Designing a minibinder against Gp8

Our target is Gp8, from Caudoviricetes.

Target sequence: MQPPHGLTPEILRTYPGGHLLSKDLTQEHVDAVVATVRKLCGWHVFPVATTEYSFPWRGDPEFLVPTKRLVSVESVTCGDLSIPNEDIVFYPYGEVNLLRRVHGTPWRVARPMTVTMTHGYEDAPGLVGVIAQMLTRAFTSTGGGDGNLTVGNMSYGLSTGITPKSSEWLIIDQYRLHPV

Starting design: SDPNSIYSSPKYQEEMRKVKELRKQMLAELDRVLAEAKKNGEDVEEVESAVLKEYKKKFEAIAKEFA

The predicted pose of the binder on its target:
């Protein structure tokens, strides 16, 4: 359920070091590495997209949503309850406050709260560069056949060659969600 | 705490300090104004809404500083 990322082999070749990418690079390879990087970050990171986030809510007027760049909150609903926009204040780092709920009493049984939010970075060129580096390494680390997928298991080459290096982790960590 | 967390950054801490102080001011004003509304027989819900609308603008001004 992650937003489309928009990267293609053609686009990746335009980034620094993109000439090192295998000519056999497919969209499936790109999608797989982007998914891995997004999993490491804990959210989709780029582009700006509208997604839903649901969590168990007990009526707390303050809560966090999983993003580092919140652009807008489109709706906040809990069952049949729709929180009016005038009650919603949000902050770019992913905190949402419900003004009328500051005097509310927390519920004993949590109910699903759904936040529809527009968030993400317009672009993330450092992270795209890491993706390109991981893709280059995935093809060179197997050394066999058609570049790392010859054994009939697409994840085989990608799983062995796509672990981020320390220098790549420095960049990934800038985008990764951190505990509060 | 995680030193790479946005929640540890000086910018975030300063902006959150402003939010917490503003919330404290809002709660104090609500306590005072709602008590007077009850005493005077005014519509408590209407008075609360007016105060919250005023403070929402102030919170939004701080939120822009995070951007």
């Amino acid at each position: 359920m992650q937003p489309p990322h928009g990267l293609t082999p053609e686009i990746l070749r335009t980034y620094p070091g993109g000439h090192l990418l295998s000519k056999d690079l497919t969209q499936e390879h790109v999608d797989a590495v982007v998914a891995t990087v997004r999993k490491l970050c804990g959210w989709h990171v780029f582009p700006v997209a509208t997604t839903e986030y649901s969590f168990p809510w007990r009526g707390d007027p303050e809560f966090l949503v999983p993003t580092k760049r919140l652009v807008s909150v489109e709706s906040v609903t809990c069952g049949d309850l729709s929180i009016p926009n005038e009650d919603i204040v949000f902050y770019p780092y992913g905190e949402v406050n419900l003004l009328r709920r500051v005097h509310g009493t927390p519920w004993r049984v949590a109910r699903p709260m759904t936040v529809t939010m527009t968030h993400g970075y317009e672009d993330a060129p450092g992270l795209v560069g890491v993706i390109a580096q991981m893709l280059t390494r995935a093809f060179t680390s197997t050394g066999g056949g058609d570049g790392n997928l010859t054994v009939g298991n697409m994840s085989y080459g990608l799983s062995t060659g796509i672990t981020p290096k320390s220098s790549e982790w420095l960049i990934i960590d800038q985008y990764r969600l951190h505990p509060v | 705490s995680d030193p790479n967390s946005i929640y540890s950054s000086p910018k975030y801490q300063e902006e959150m300090r402003k939010v917490k102080e503003l919330r404290k001011q809002m709660l104090a004003e609500l306590d005072r104004v709602l008590a007077e509304a009850k005493k005077n027989g005014e519509d408590v819900e209407e008075v609360e809404s007016a105060v919250l609308k005023e403070y929402k603008k102030k919170f939004e001004a701080i939120a822009k500083e995070f951007a």

Every structure and every effect on binding here comes from computation, and none from experiment.

Our first trial is A63->R, in the binder's second helix, and it ranks far lower than the starting design. The alanine rests against the target's Y91, and with arginine the model finds no convincing way to dock the binder. A long, charged side chain probably fits poorly where a methyl group meets an aromatic ring. The starting design remains the template, our name for the best design so far.

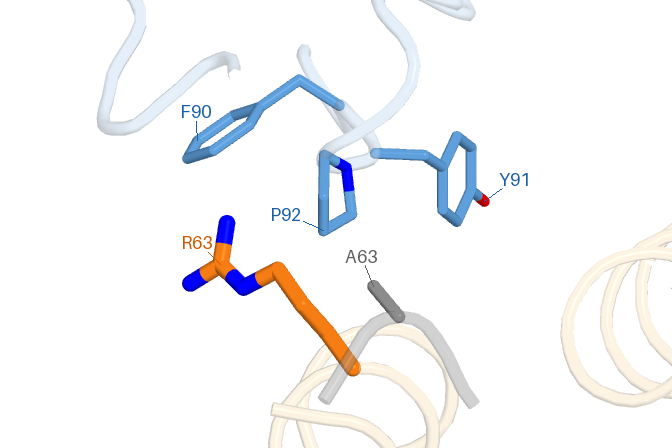
A63->R near the target's F90, Y91 and P92, with the old side chain gray, the new one orange and target residues blue. Dashes in these pictures mark polar contacts in a single prediction; the text follows the consensus of the predictions, so the two can differ.

Trial 2 makes Y7->F in the binder's opening loop, and the ranking hardly moves. Tyrosine lies against the target's L64 and V180; phenylalanine keeps both and also reaches Y93. The hydroxyl seems dispensable at this greasy spot, but we keep the template as it is.

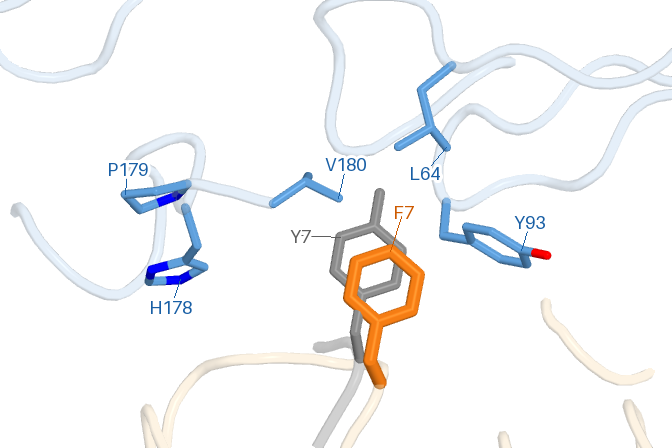
Y7->F with the target's L64, Y93, H178, P179 and V180.

With K56->V, in the second helix, trial 3 is far less likely to bind, by the model. The lysine hydrogen-bonds to the target's backbone at N85 and I88 and lies along E86 and L99. Valine has neither the reach nor the amino group for that job, and no reliable complex emerges.

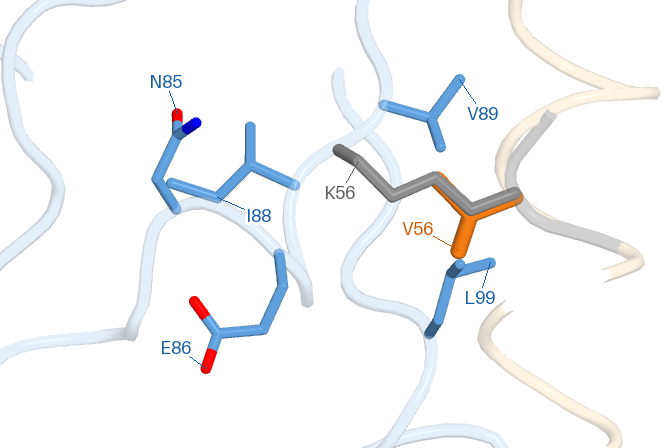
K56->V, laid onto the earlier pose, with the target's N85, E86, I88, V89 and L99.

Trial 4 pairs two loop mutations, I6->V and Y7->F, and ranks better. Valine touches the target's Y93 just as isoleucine does, and F7 again adds Y93 to its contacts. Since Y7->F alone changes little, the gain presumably needs the smaller valine, by itself or together with F7, though the contacts don't show why. Both mutations enter the template.

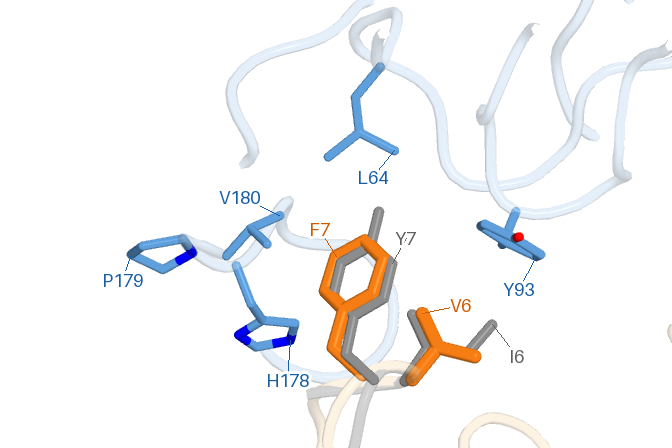
I6->V and Y7->F with the target's L64, Y93, H178, P179 and V180.

Trial 5 returns to A63->R on this new template, where it ranks worse. This time the binder docks, and the arginine spreads from the target's Y91 to F90 and P92, hydrogen-bonding to the F90 backbone. Meanwhile the binder's loop loses hydrogen bonds to the target's D173 and H178. Making room for arginine may shift the whole binder, so we keep alanine.

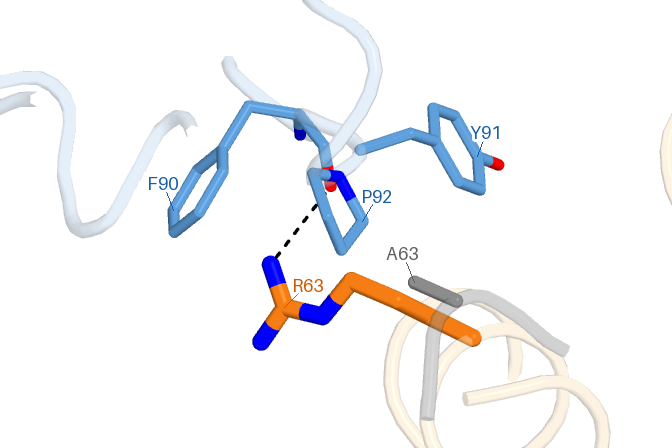
A63->R with the target's F90, Y91 and P92.

In trial 6 we move to the first helix with E15->M, which is predicted to be helpful. The glutamate has no lasting contact with the target, whereas methionine settles against its Y91 and Y93. A flexible, nonpolar side chain plausibly suits these rings better than a charge that prefers water. M15 joins the template.

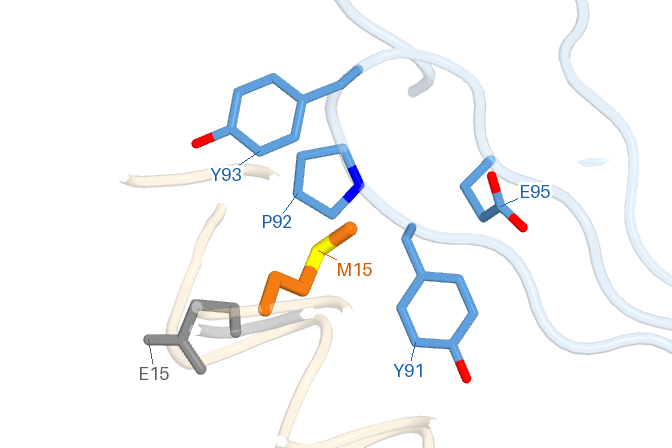
E15->M with the target's Y91, P92, Y93 and E95.

Trial 7 combines M15->L in the first helix with F59->I in the second, and ranks much lower. Leucine keeps the target's Y91 but loses Y93. At position 59, phenylalanine covers the target's V89 and L99, while isoleucine trades L99 for Y91. These shorter, branched side chains may fill the surface less well, but we can't divide the blame between them.

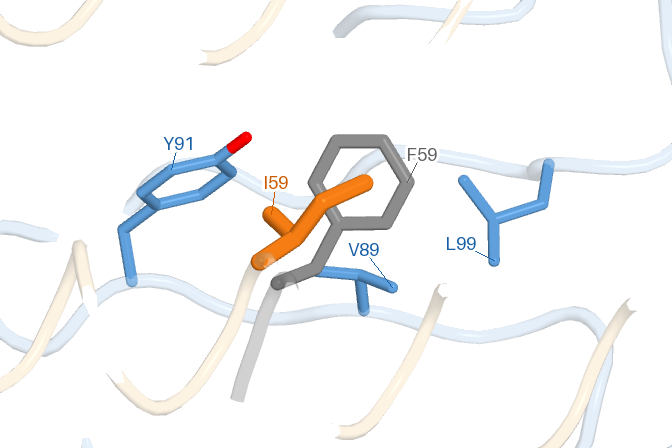
F59->I with the target's V89, Y91 and L99.

Trial 8 brings R23->G in the first helix and S49->N in the second, and the pair is predicted to be very harmful. In the template, R23 brushes the target's P61, E62 and L98, and S49 hydrogen-bonds to its R100. The variant has no trustworthy docked structure. Glycine removes a side chain and tends to loosen a helix, although asparagine could also be responsible.

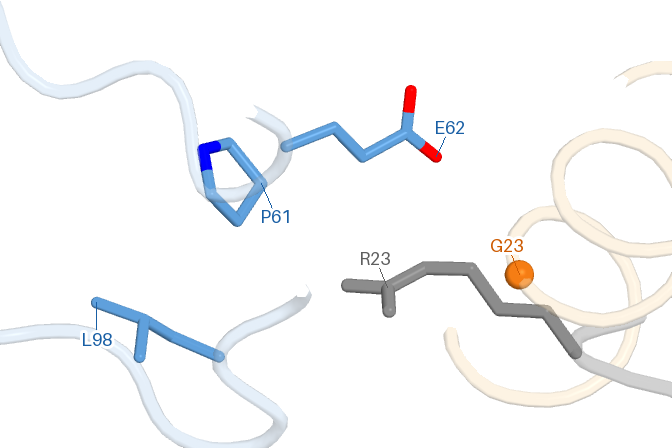
R23->G with the target's P61, E62 and L98.

For trial 9, M16->K in the first helix makes the design less likely to bind, by the model. Methionine leans on the target's E95; lysine forms salt bridges with both E62 and E95, while the binder's S49 loses its bond to the target's R100. Those charge pairs look attractive, but they may not repay the cost of taking water away from the lysine. Methionine stays.

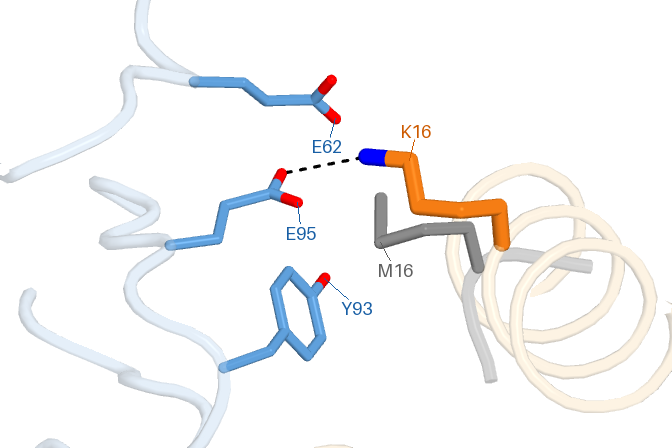
M16->K with the target's E62, Y93 and E95.

Trial 10 tries K56->Y, and it ranks far worse. The model cannot place this variant with any confidence. Tyrosine is longer than valine and can donate a hydrogen bond, but its rigid ring apparently cannot stand in for a slender lysine reaching to the target's backbone at N85 and I88.

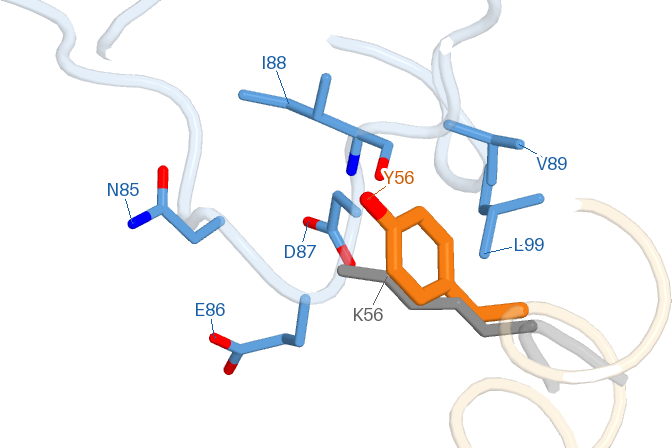
K56->Y, laid onto the earlier pose, with the target's N85, E86, D87, I88, V89 and L99.

Trial 11 reverses a charge in the second helix with E48->R, which is predicted to be harmless. A salt bridge to the target's R100 gives way to two positive charges side by side. However, the binder's E45 now pairs with R100, which may compensate. With nothing gained, the template is unchanged.

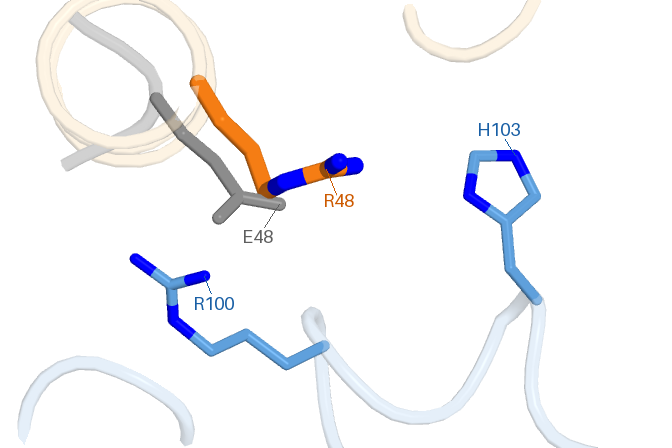
E48->R with the target's R100 and H103.

One residue along, trial 12 makes S49->T and ranks about level with the template. Serine and threonine each carry a hydroxyl, and each hydrogen-bonds to the target's R100. The extra methyl group seems to matter little, and we retain serine.

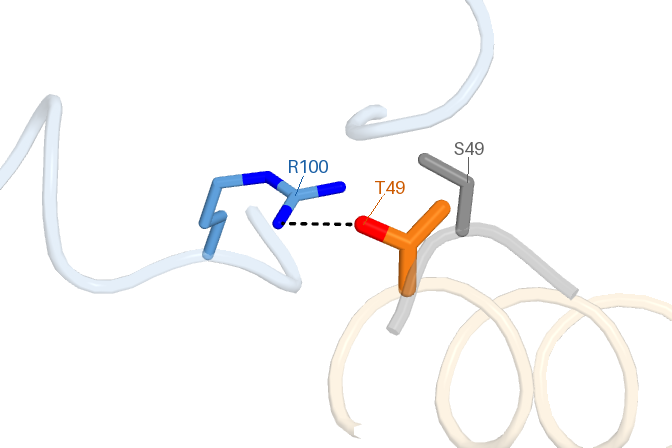
S49->T with the target's R100.

In trial 13, V19->I in the first helix comes with E48->A, and the design is much less likely to bind, by the model. In the template, V19 sits against the target's Y91 and E48 pairs with its R100; the variant yields no dependable pose. Since position 48 tolerates even a reversed charge, crowding by isoleucine is the likelier cause, though neither mutation is tested alone.

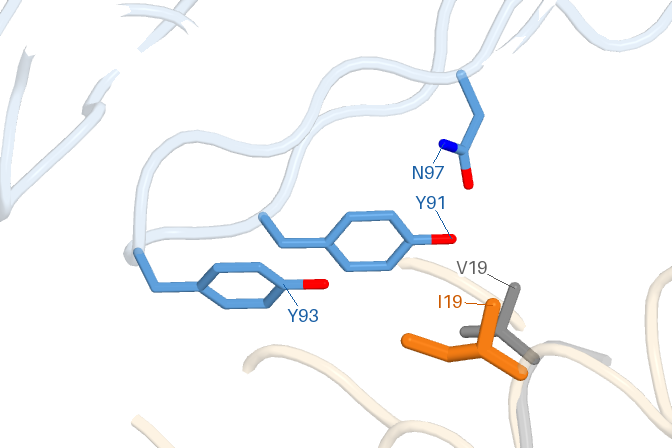
V19->I with the target's Y91, Y93 and N97.

Trial 14 puts two aspartates into the second helix, K56->D and F66->D, and ranks far lower. The template's F66 only grazes the target's P92 and Y93, while K56 makes its backbone hydrogen bonds, and the variant cannot be docked convincingly. Aspartate cannot donate those bonds and would bring a negative charge near the target's E86. That fits the other losses at position 56, but F66->D may contribute too.

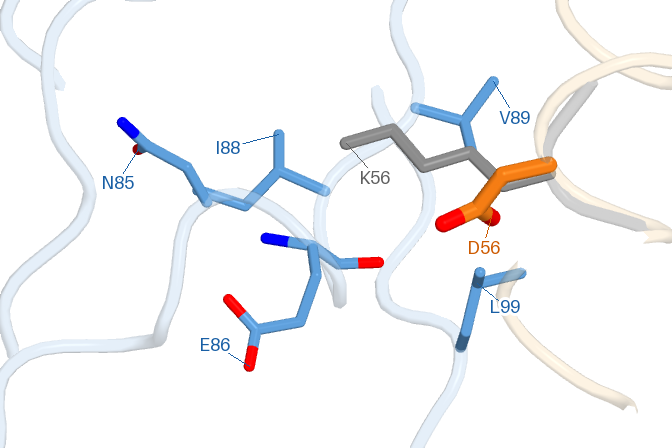
K56->D, laid onto the earlier pose, with the target's N85, E86, I88, V89 and L99.

Trial 15 is K20->R, in the first helix, and it ranks higher. Lysine scarcely reaches the target's E62, whereas arginine lies against it and forms a salt bridge. The charge is the same, so the benefit probably comes from arginine's longer reach and broad, flat tip. Elsewhere, the binder's M15 and M16 gain contacts with the target's E95 and E62, respectively. We carry R20 forward in the template.

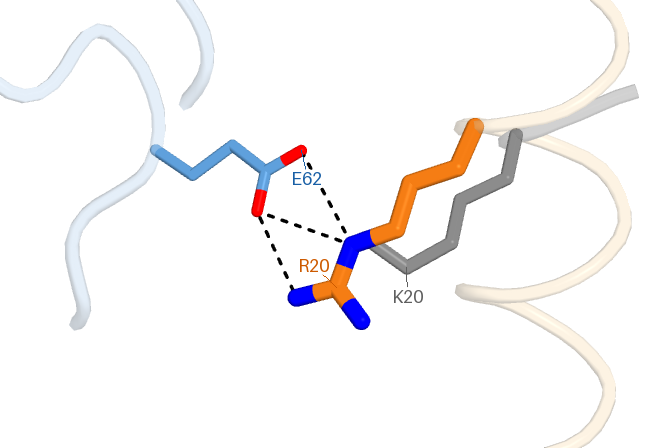
K20->R with the target's E62.

Trial 16 enlarges the ring near the end of the second helix with F66->W, a mutation predicted to be strongly harmful. Tryptophan presses on the target's P92 and Y93, which phenylalanine only skims. But the binder's S5 loses a hydrogen bond to the target's P179, and its Y12 and M15 lose their hold on E95. The bigger ring may be prying other parts of the interface away.

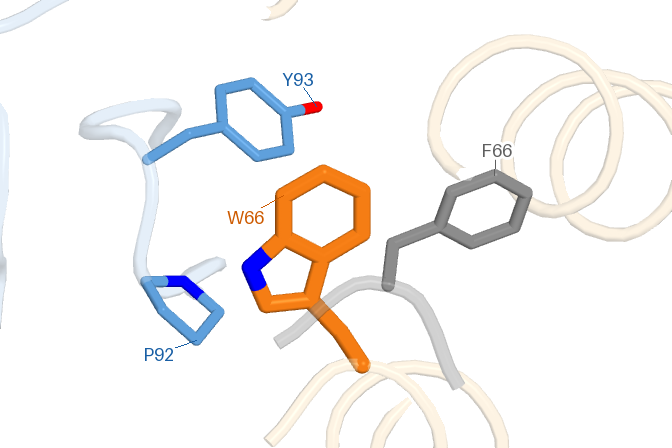
F66->W with the target's P92 and Y93.

Trial 17 makes E48->D and E60->K, both in the second helix, and the ranking is essentially unchanged. Aspartate forms a salt bridge with the target's R100, which E48 hardly touches in the current template. Position 60 goes from a glancing contact with the target's V89 to no steady one. Both positions seem peripheral, and neither mutation is adopted.

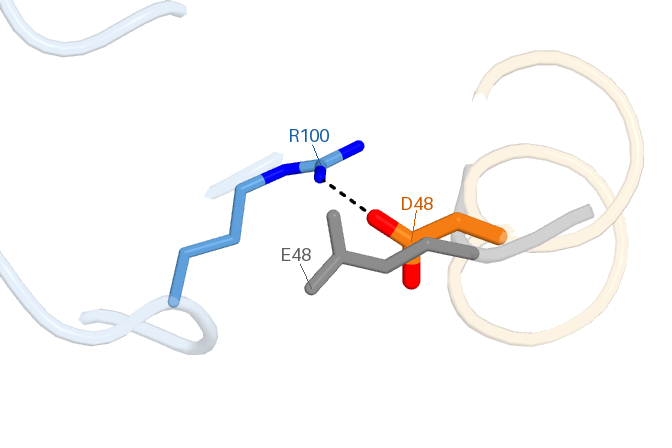
E48->D with the target's R100.

Trial 18 combines V19->M with E48->K and ranks much worse. The template has V19 against the target's Y91 and E48 just within reach of R100, while the variant finds no credible placement. Arginine is tolerated at position 48, so suspicion again falls on a larger residue at 19, although the pairing leaves that unproven.

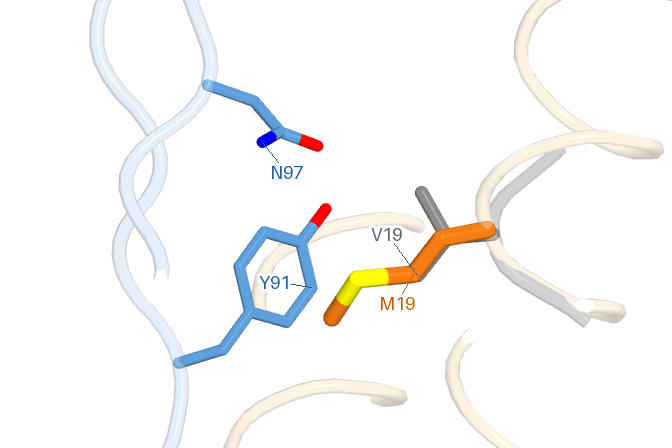
V19->M, laid onto the earlier pose, with the target's Y91 and N97.

The best design overall is the one from trial 15, carrying I6->V, Y7->F, E15->M and K20->R. It ranks far higher than the starting design, and the model is confident of its interface.

Final design: SDPNSVFSSPKYQEMMRKVRELRKQMLAELDRVLAEAKKNGEDVEEVESAVLKEYKKKFEAIAKEFA

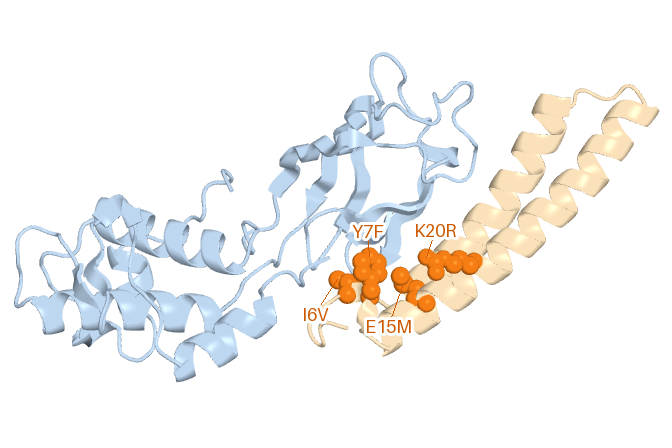
The whole final complex, with the target pale blue, the binder pale orange and side chains that differ from the start as orange spheres.

So what does Gp8 want from a binder? The predictions favor close-fitting nonpolar side chains around the target's V89, Y91, Y93 and L99: methionine at binder position 15, valine at 19, phenylalanine at 59 and alanine at 63. In the loop, they favor valine at 6 together with phenylalanine at 7, whose ring covers the target's L64 and V180.

Among the polar contacts, they favor lysine at 56, bonded to the target's backbone at N85 and I88, and arginine at 20, paired with its E62. The binder's Y12 and R23 add hydrogen bonds to the target's E95 and the backbone of L98. Binder positions 48, 49 and 60 tolerate some changes without clear benefit.

The predictions argue against replacing K56, putting lysine in place of M16, or adding bulk at 63, 66 and probably 19. Against this target, a new contact or salt bridge is no guarantee of a higher ranking, and it has to be weighed against what the rest of the interface gives up.